# Shaping an antibody against a glutaredoxin domain-containing protein

The target, a glutaredoxin domain-containing protein from leotiomyceta: MTVPKNKDDAPKEKEQAPETDDHAEAKDELNAILKRAPIIVFSKSYCPFSAKAKSILLKKYSIVPEPYVVELDHHKLGRALQSVLGESTGRRTVPNVLVNGKSIGGGDDVSALDQEDQLASTLKNLGGKWIQEVTRKNQEE

The starting antibody Fv: VH: QVQLVQSGAEVKKPGSSVKVSCKAFGGSVSKLIISWVRQAPGQGLEWMGRIVPALGEINYAQKFQGRVTLIADKSTNTAYMELSSLRSEDTAVYYCAGHEVDDDAGTFDIWGQGTMVTVSS VL: DIQMTQSPSSLSASVGDRVTITCRASQGIYENLAWYQQKPEKAPKSLIYAADELESGVPSRFSGSGSGTDFTLTISSLQPEDFATYYCQQAGLETFTFGGGTKVEIK

A model of the two together, with the target as the first chain:
Amino acid sequence: MTVPKNKDDAPKEKEQAPETDDHAEAKDELNAILKRAPIIVFSKSYCPFSAKAKSILLKKYSIVPEPYVVELDHHKLGRALQSVLGESTGRRTVPNVLVNGKSIGGGDDVSALDQEDQLASTLKNLGGKWIQEVTRKNQEE
Amino acid sequence: QVQLVQSGAEVKKPGSSVKVSCKAFGGSVSKLIISWVRQAPGQGLEWMGRIVPALGEINYAQKFQGRVTLIADKSTNTAYMELSSLRSEDTAVYYCAGHEVDDDAGTFDIWGQGTMVTVSS
Amino acid sequence: DIQMTQSPSSLSASVGDRVTITCRASQGIYENLAWYQQKPEKAPKSLIYAADELESGVPSRFSGSGSGTDFTLTISSLQPEDFATYYCQQAGLETFTFGGGTKVEIK
């Protein structure tokens, strides 16, 4: 399966791609990734919006279990994973931040939640009992 | 289609500064990631730095750190590159270039026409 | 900063020739490499991203390959409009280093 450049200016419909060996493998890999942590950050290493999301989730906040980062540009199934994520979450672009398999959006969405002081509550609500801790590190005593 | 239109050619004395403008048409500068690239006569392309207006983030090439300032002005839909302490080897064509924030390929697929800056006594 | 070493710096070729240009990164960049074409007095044009993906509208005679540190741009059958200077660019970090360029001239 060829994953096109994610530059869609037409209506944002779900893409209907034929099942390929890489696509089926990517579905299995996605399931394995989702078991690693309640919070998954799908990222590309060169993307500034991915870097912002990672900075907030890994540096600004203390989160247990720690968010798990997948750099799609380093992953051999990265193009296929991105296609599967588009199908399953409605978001094909990076970053794509998932909590218990549900996308909460990209870098601008995470930043907005942080600025509105709603990020911790959003993560706890969606992550349920799997999330043990979410606190902002610069929080006063 | 977004277009980038740059300010006109400039002649500068050594030790002065230059500020090149790059105005976006057909789209918002806030929807772009903009780099500045220069090319001395007969030489290759040299990346100077990048600004992400939506995030307010800037990265400079180490060679230009301390001499270059990148600015985005959302109200005029214009990006700027200011290079200070000019010397003769700064004589070059200066390009603004970039891509839309949704384009995660990261290539420079939108280019301004270039601005010739000549530094001479 | 990642250094990009491009070779050759120039070459002469005839219409119909197969042309190969190489680019080496000073450290691994996975497939985060782009290729550009520049004609005299014009801004560069993007040809290839992610090492091997053709930009829209780029003729199929252009192809890219490689990963890690070693990358290749190939023109399978050179056409008159392909006489230009070609640049590789790493895009695997928040900086964007260009190679030194390869000028392709008519023999």

The site centres on the target's K44–Y46 loop and the helical residues P48 and F49. Heavy I33, R50, V52, A54, L55 and V101 cover the P48/F49 patch, while heavy D104 holds K44, Q82 and the Y46 backbone. The light chain meets Y46, D73, H74 and R79.

Antibody residues are labelled heavy or light and numbered sequentially along each chain; unlabelled residues are the target's. Each step is compared with the baseline, the best design so far. All structures and binding effects here are model predictions, not experimental findings.

## Step 1: heavy E57Y + light A91I

The predicted effect of heavy E57Y + light A91I is much stronger binding. Heavy E57, in CDR-H2, only grazes P48, whereas tyrosine packs against it. In CDR-L3, isoleucine similarly closes a gap to Y46. Both swaps put nonpolar surface against a target ring, so either could explain the gain. This design becomes the baseline.

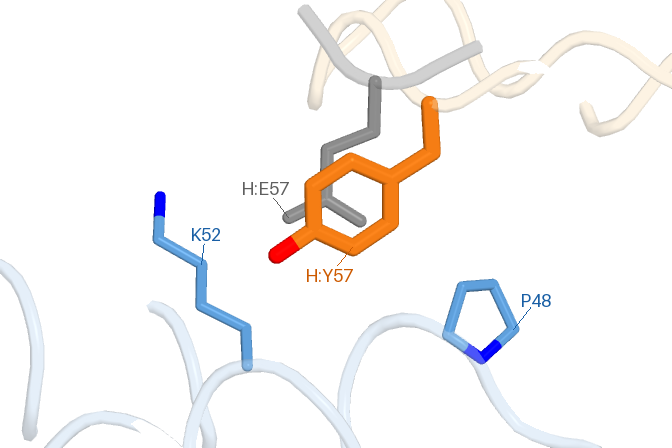
Heavy E57Y near P48 and K52, with the old side chain gray, the new one orange and target residues blue. Only one of the repeated predictions is pictured each time, with dashes for its possible hydrogen bonds; the text goes by what most predictions agree on, which may be fewer bonds.

## Step 2: heavy R50K + light L93I

Once heavy R50K + light L93I is made, the predicted interaction is severely undermined. Heavy position 50 goes from brushing Y46 and P48 to brushing only P48. Light I93 packs on Y46, which leucine only skims, but heavy D104 loses its salt bridge to K44. That loss may outweigh the added packing. The baseline stays.

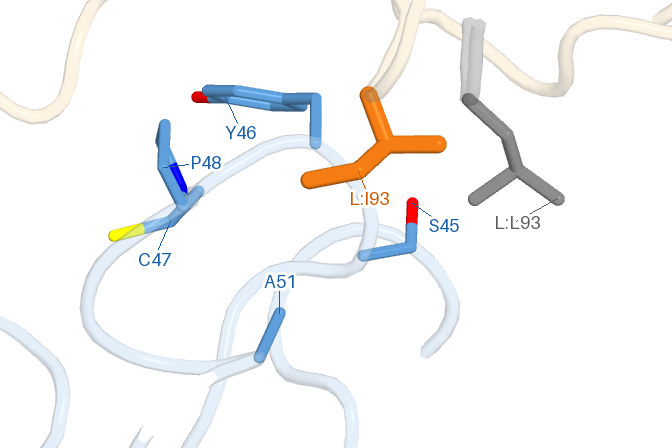
Light L93I beside S45, Y46, C47, P48 and A51.

## Step 3: heavy V52I + light A50N

Following heavy V52I + light A50N, modelled binding is reduced. Isoleucine keeps valine's packing on P48 and F49, and light N50 in CDR-L2 gains a backbone hydrogen bond with R79. However, heavy Y57 comes off P48, perhaps crowded by its larger neighbour. Neither swap is kept.

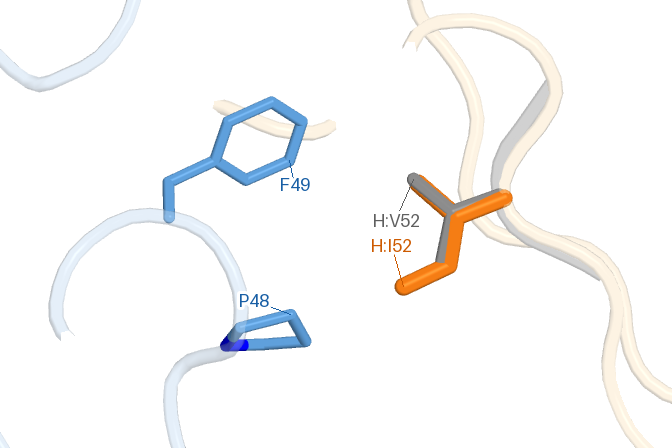
Heavy V52I at P48 and F49, with the old binder laid onto the new pose.

## Step 4: heavy Y57F + heavy G106M

Predicted affinity with heavy Y57F + heavy G106M improves over the baseline. Phenylalanine still packs on P48, suggesting that the tyrosine hydroxyl is dispensable. In CDR-H3, flexible, nonpolar methionine lies against Y46, which glycine hardly reaches. The pose also shifts, so credit is hard to assign. Both swaps enter the baseline.

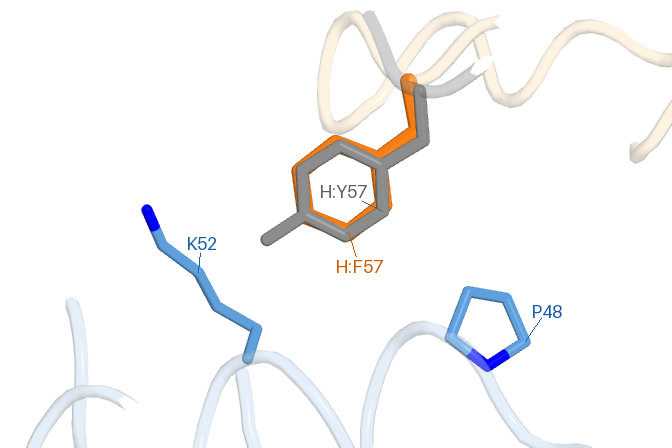
Heavy Y57F near P48 and K52.

## Step 5: heavy A105S + light E53Y

The expected effect of heavy A105S + light E53Y is that binding gets neither stronger nor weaker. Heavy position 105 has no lasting contact either way. In a shifted pose, light position 53 in CDR-L2 still packs on R79 but exchanges a salt bridge for a hydrogen bond, apparently an even trade. The baseline is unchanged.

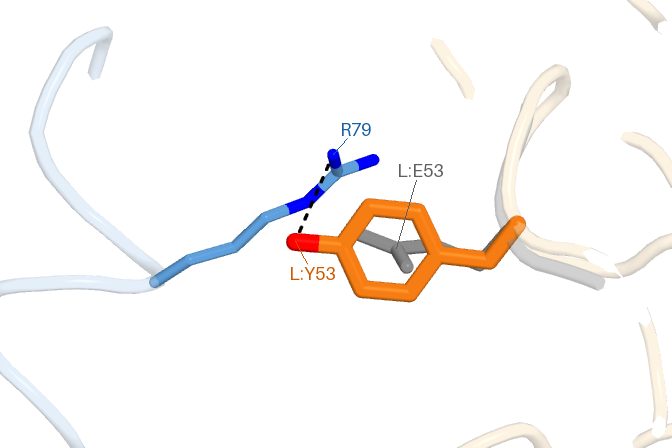
Light E53Y beside R79.

## Step 6: heavy F57W + heavy M106G + heavy D109S + light E53Y

Once heavy F57W + heavy M106G + heavy D109S + light E53Y is made, the modelled interaction is strengthened. Tryptophan's larger ring extends from P48 to A51 and K52. Glycine gives up methionine's packing on Y46, and heavy S109 just brushes K7, where aspartate had no stable contact. Light Y53 again replaces the R79 salt bridge with a hydrogen bond, and now packs on K5 as well as R79.

As the pose shifts, light Y49 settles against K7 and light A50 loses a backbone hydrogen bond with R79. Aromatic rings suit the long hydrocarbon stems of lysine and arginine, which may explain the gain, though no swap is isolated. All four are carried forward.

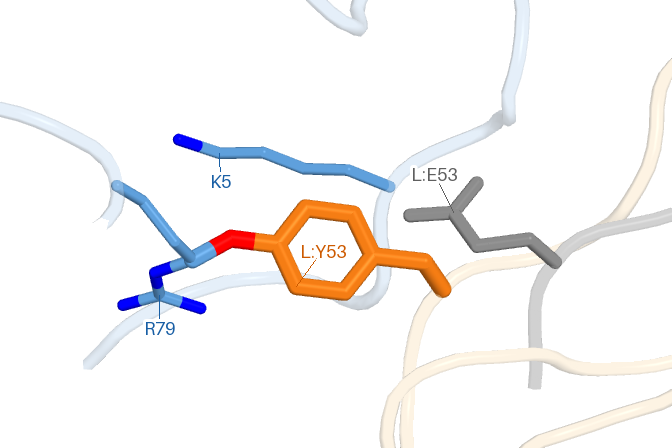
Light E53Y with K5 and R79.

## Step 7: light Y53E + light L93Q

Following light Y53E + light L93Q, predicted binding is greatly reduced. Glutamate restores the R79 salt bridge but leaves K5. Light L93 by now packs on Y46, P48 and A51, whereas polar glutamine only grazes Y46.

The pose moves, and packing is lost between heavy D104 and K44, light Y49 and K7, and light I91 and Y46. One recovered charge pair seems poor compensation. The baseline stands.

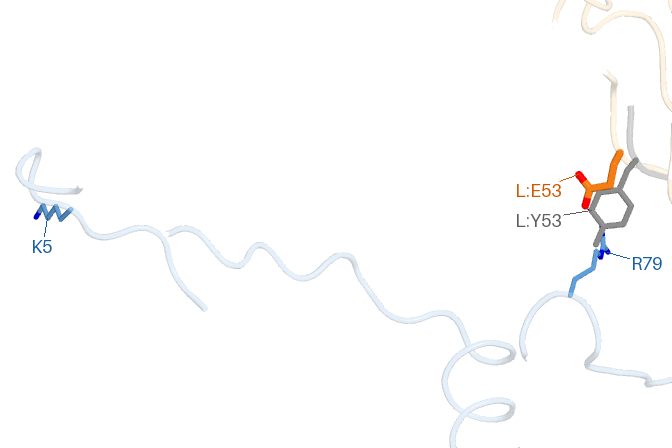
Light Y53E with K5 and R79.

## Step 8: heavy D102L + heavy A105E

Predicted affinity with heavy D102L + heavy A105E stays about level with the baseline. Heavy position 102 barely reaches T93 with either side chain. Heavy E105 replaces alanine's backbone hydrogen bond to Y46 with salt bridges to K44 and R79. Surface charge pairs must repay the cost of shedding water, which may be why these add nothing. Neither swap is adopted.

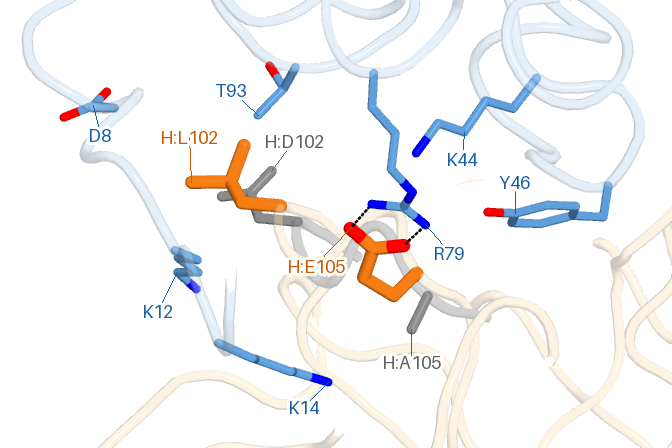
Heavy A105E and heavy D102L among D8, K12, K14, K44, Y46, R79 and T93.

## Step 9: light Y30R + light L93F

The predicted effect of light Y30R + light L93F is much weaker binding. In the baseline, light Y30 in CDR-L1 packs on H74, and light L93 fits against Y46, P48 and A51. The variant cannot be placed reliably, so its contacts offer no explanation. Phenylalanine may be too bulky, or arginine a poor substitute for a ring. The baseline remains.

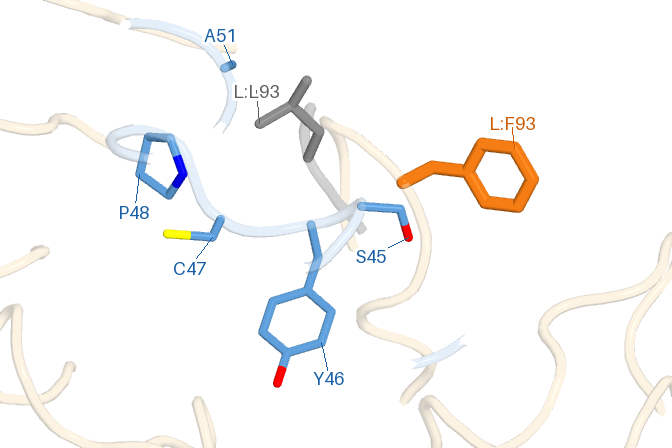
Light L93F beside S45, Y46, C47, P48 and A51.

## Step 10: heavy L55I + light Y30L + light Y53F + light I91S

Once heavy L55I + light Y30L + light Y53F + light I91S is made, the predicted interaction is badly undermined. Again there is no trustworthy pose, and the cause is unresolved. The swaps alter branching at P48 and F49, remove the ring at H74, delete the hydroxyl near R79, and put a small polar group at Y46. None is kept.

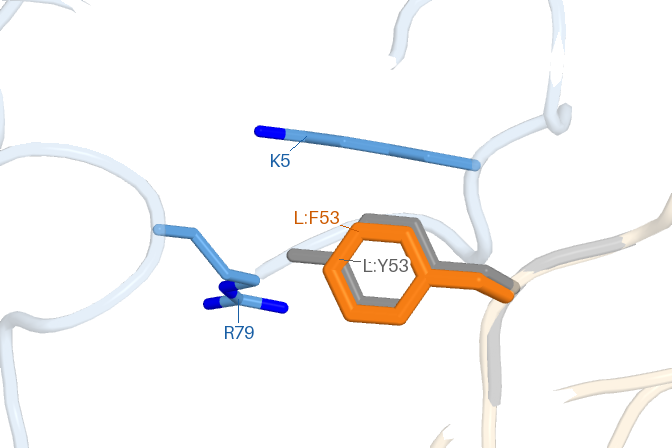
Light Y53F near K5 and R79, with the variant laid onto the earlier design's pose.

## Step 11: light Y49D + light E55N

Following light Y49D + light E55N, modelled binding is essentially unaltered. The framework residue light Y49 packs on K7, and light E55 in CDR-L2 forms a salt bridge with it. Neither replacement holds a contact, although light A50 regains its backbone hydrogen bond with R79. These K7 contacts appear expendable, or at least easily offset. The baseline stays.

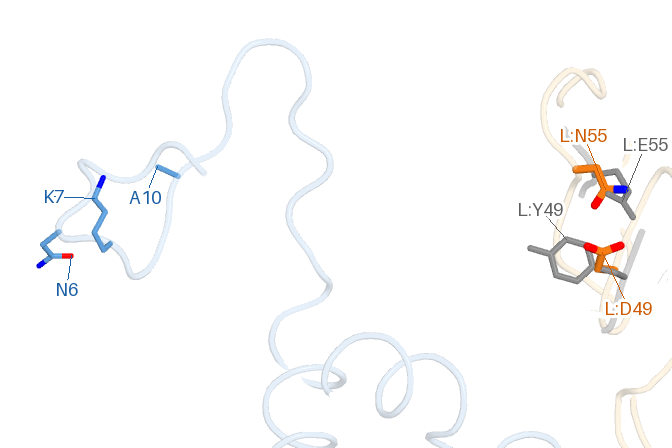
Light Y49D and light E55N near N6, K7 and A10.

## Step 12: heavy D104G + light I91F

Predicted affinity with heavy D104G + light I91F declines from the baseline. Glycine makes backbone hydrogen bonds with K44 and Y46, but loses aspartate's packing and salt bridge with K44 and its hydrogen bond to Q82. Light F91 still packs on Y46, while the pose shifts and light Y49 leaves K7. The missing carboxylate is a plausible cause, and both swaps are dropped.

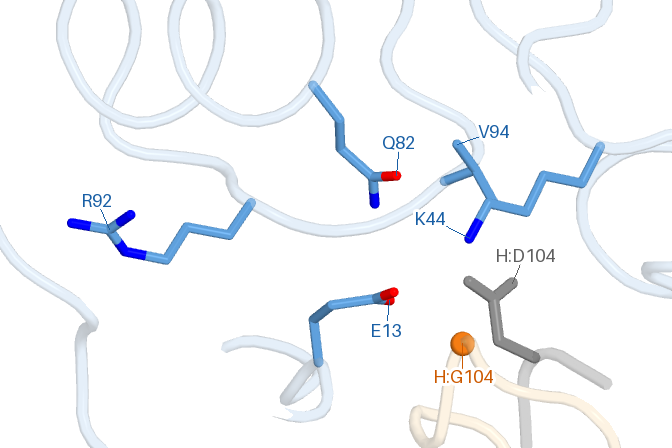
Heavy D104G among E13, K44, Q82, R92 and V94.

## Step 13: heavy V52I + heavy D104T + light Y53E + light I91Y

The predicted effect of heavy V52I + heavy D104T + light Y53E + light I91Y is far weaker binding. Heavy I52 still covers P48 and F49. Threonine keeps the Y46 backbone bond and packs on T93, but abandons K44 and Q82. Light E53 forms a salt bridge with R79 without tyrosine's packing there or on K5.

In the shifted pose, light A50 gains a backbone bond with R79 and light Y91 packs on Y46. Light L93, however, comes away from Y46, P48 and A51, possibly displaced by that larger ring. The baseline holds.

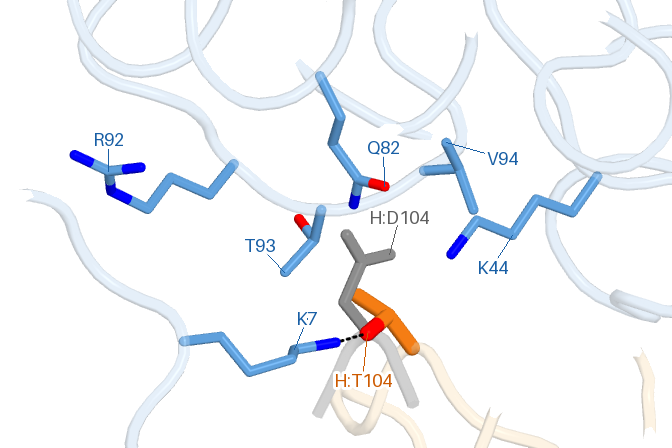
Heavy D104T among K7, K44, Q82, R92, T93 and V94.

## Step 14: heavy T107E + light Y30N

Once heavy T107E + light Y30N is made, the modelled interaction is sharply undermined. Heavy position 107 goes from skimming K7 to packing on Y46, and light N30 adds a hydrogen bond to H74 while still packing there. Yet the pose shifts: heavy D104 releases K44 and the Y46 backbone and pairs with R92 instead. Losing that anchor probably outweighs the local gains. Neither swap is retained.

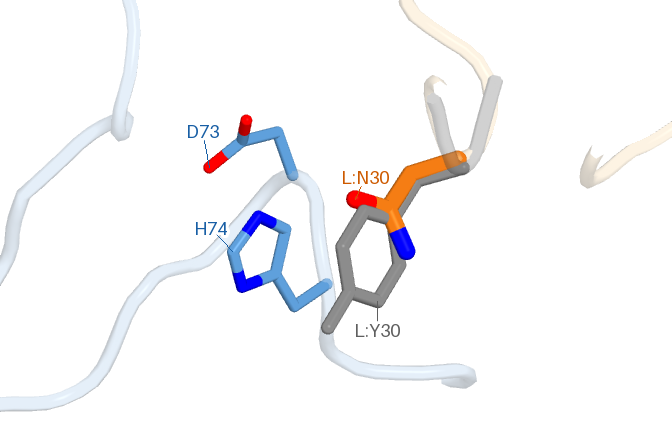
Light Y30N beside D73 and H74.

## Step 15: heavy A105S + light E55Q

Following heavy A105S + light E55Q, predicted binding is about the same. Serine only brushes Y46, losing alanine's backbone hydrogen bond. Glutamine gives up the K7 salt bridge, and light Y49 also slips off K7. As in step 11, these contacts seem to contribute little. The baseline is unchanged.

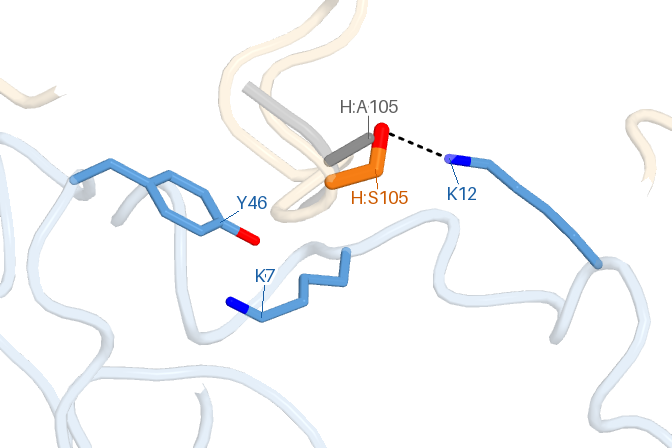
Heavy A105S near K7, K12 and Y46.

## The resulting design

The best design comes from step 6 and differs from the start by heavy E57W + heavy D109S + light E53Y + light A91I. Its interface is modelled with confidence, and its predicted binding is much stronger than the starting antibody's.

Final sequences: VH: QVQLVQSGAEVKKPGSSVKVSCKAFGGSVSKLIISWVRQAPGQGLEWMGRIVPALGWINYAQKFQGRVTLIADKSTNTAYMELSSLRSEDTAVYYCAGHEVDDDAGTFSIWGQGTMVTVSS VL: DIQMTQSPSSLSASVGDRVTITCRASQGIYENLAWYQQKPEKAPKSLIYAADYLESGVPSRFSGSGSGTDFTLTISSLQPEDFATYYCQQIGLETFTFGGGTKVEIK

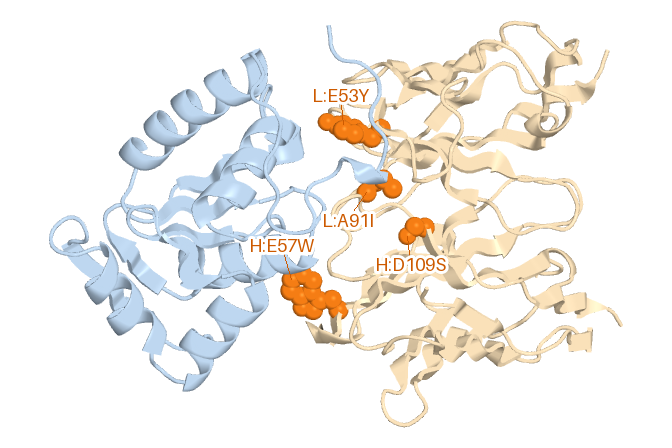
The whole final complex, with the target pale blue, the binder pale orange and side chains that differ from the start as orange spheres.

## What this target wants

The predictions favor nonpolar coverage of Y46, P48 and F49. Heavy I33, V52, A54, L55 and V101 cover the P48/F49 patch, and an aromatic at heavy 57 adds to it, with tryptophan reaching A51 and K52. Isoleucine at light 91 and leucine at light 93 suit Y46. Because swaps always came in groups, these preferences are inferences.

Among polar contacts, the predictions favor aspartate at heavy 104, engaging K44, Q82 and the Y46 backbone. They also favor tyrosine at light 30 against H74, and at light 53 when it can reach both K5 and R79.

The changes to avoid are those that pull heavy D104 from K44, replace or displace light L93, remove the light Y30 ring, or risk crowding the core at heavy 52 or light 91. Extra salt bridges from heavy 105, and the K7 contacts of light 49 and 55, bring little predicted benefit.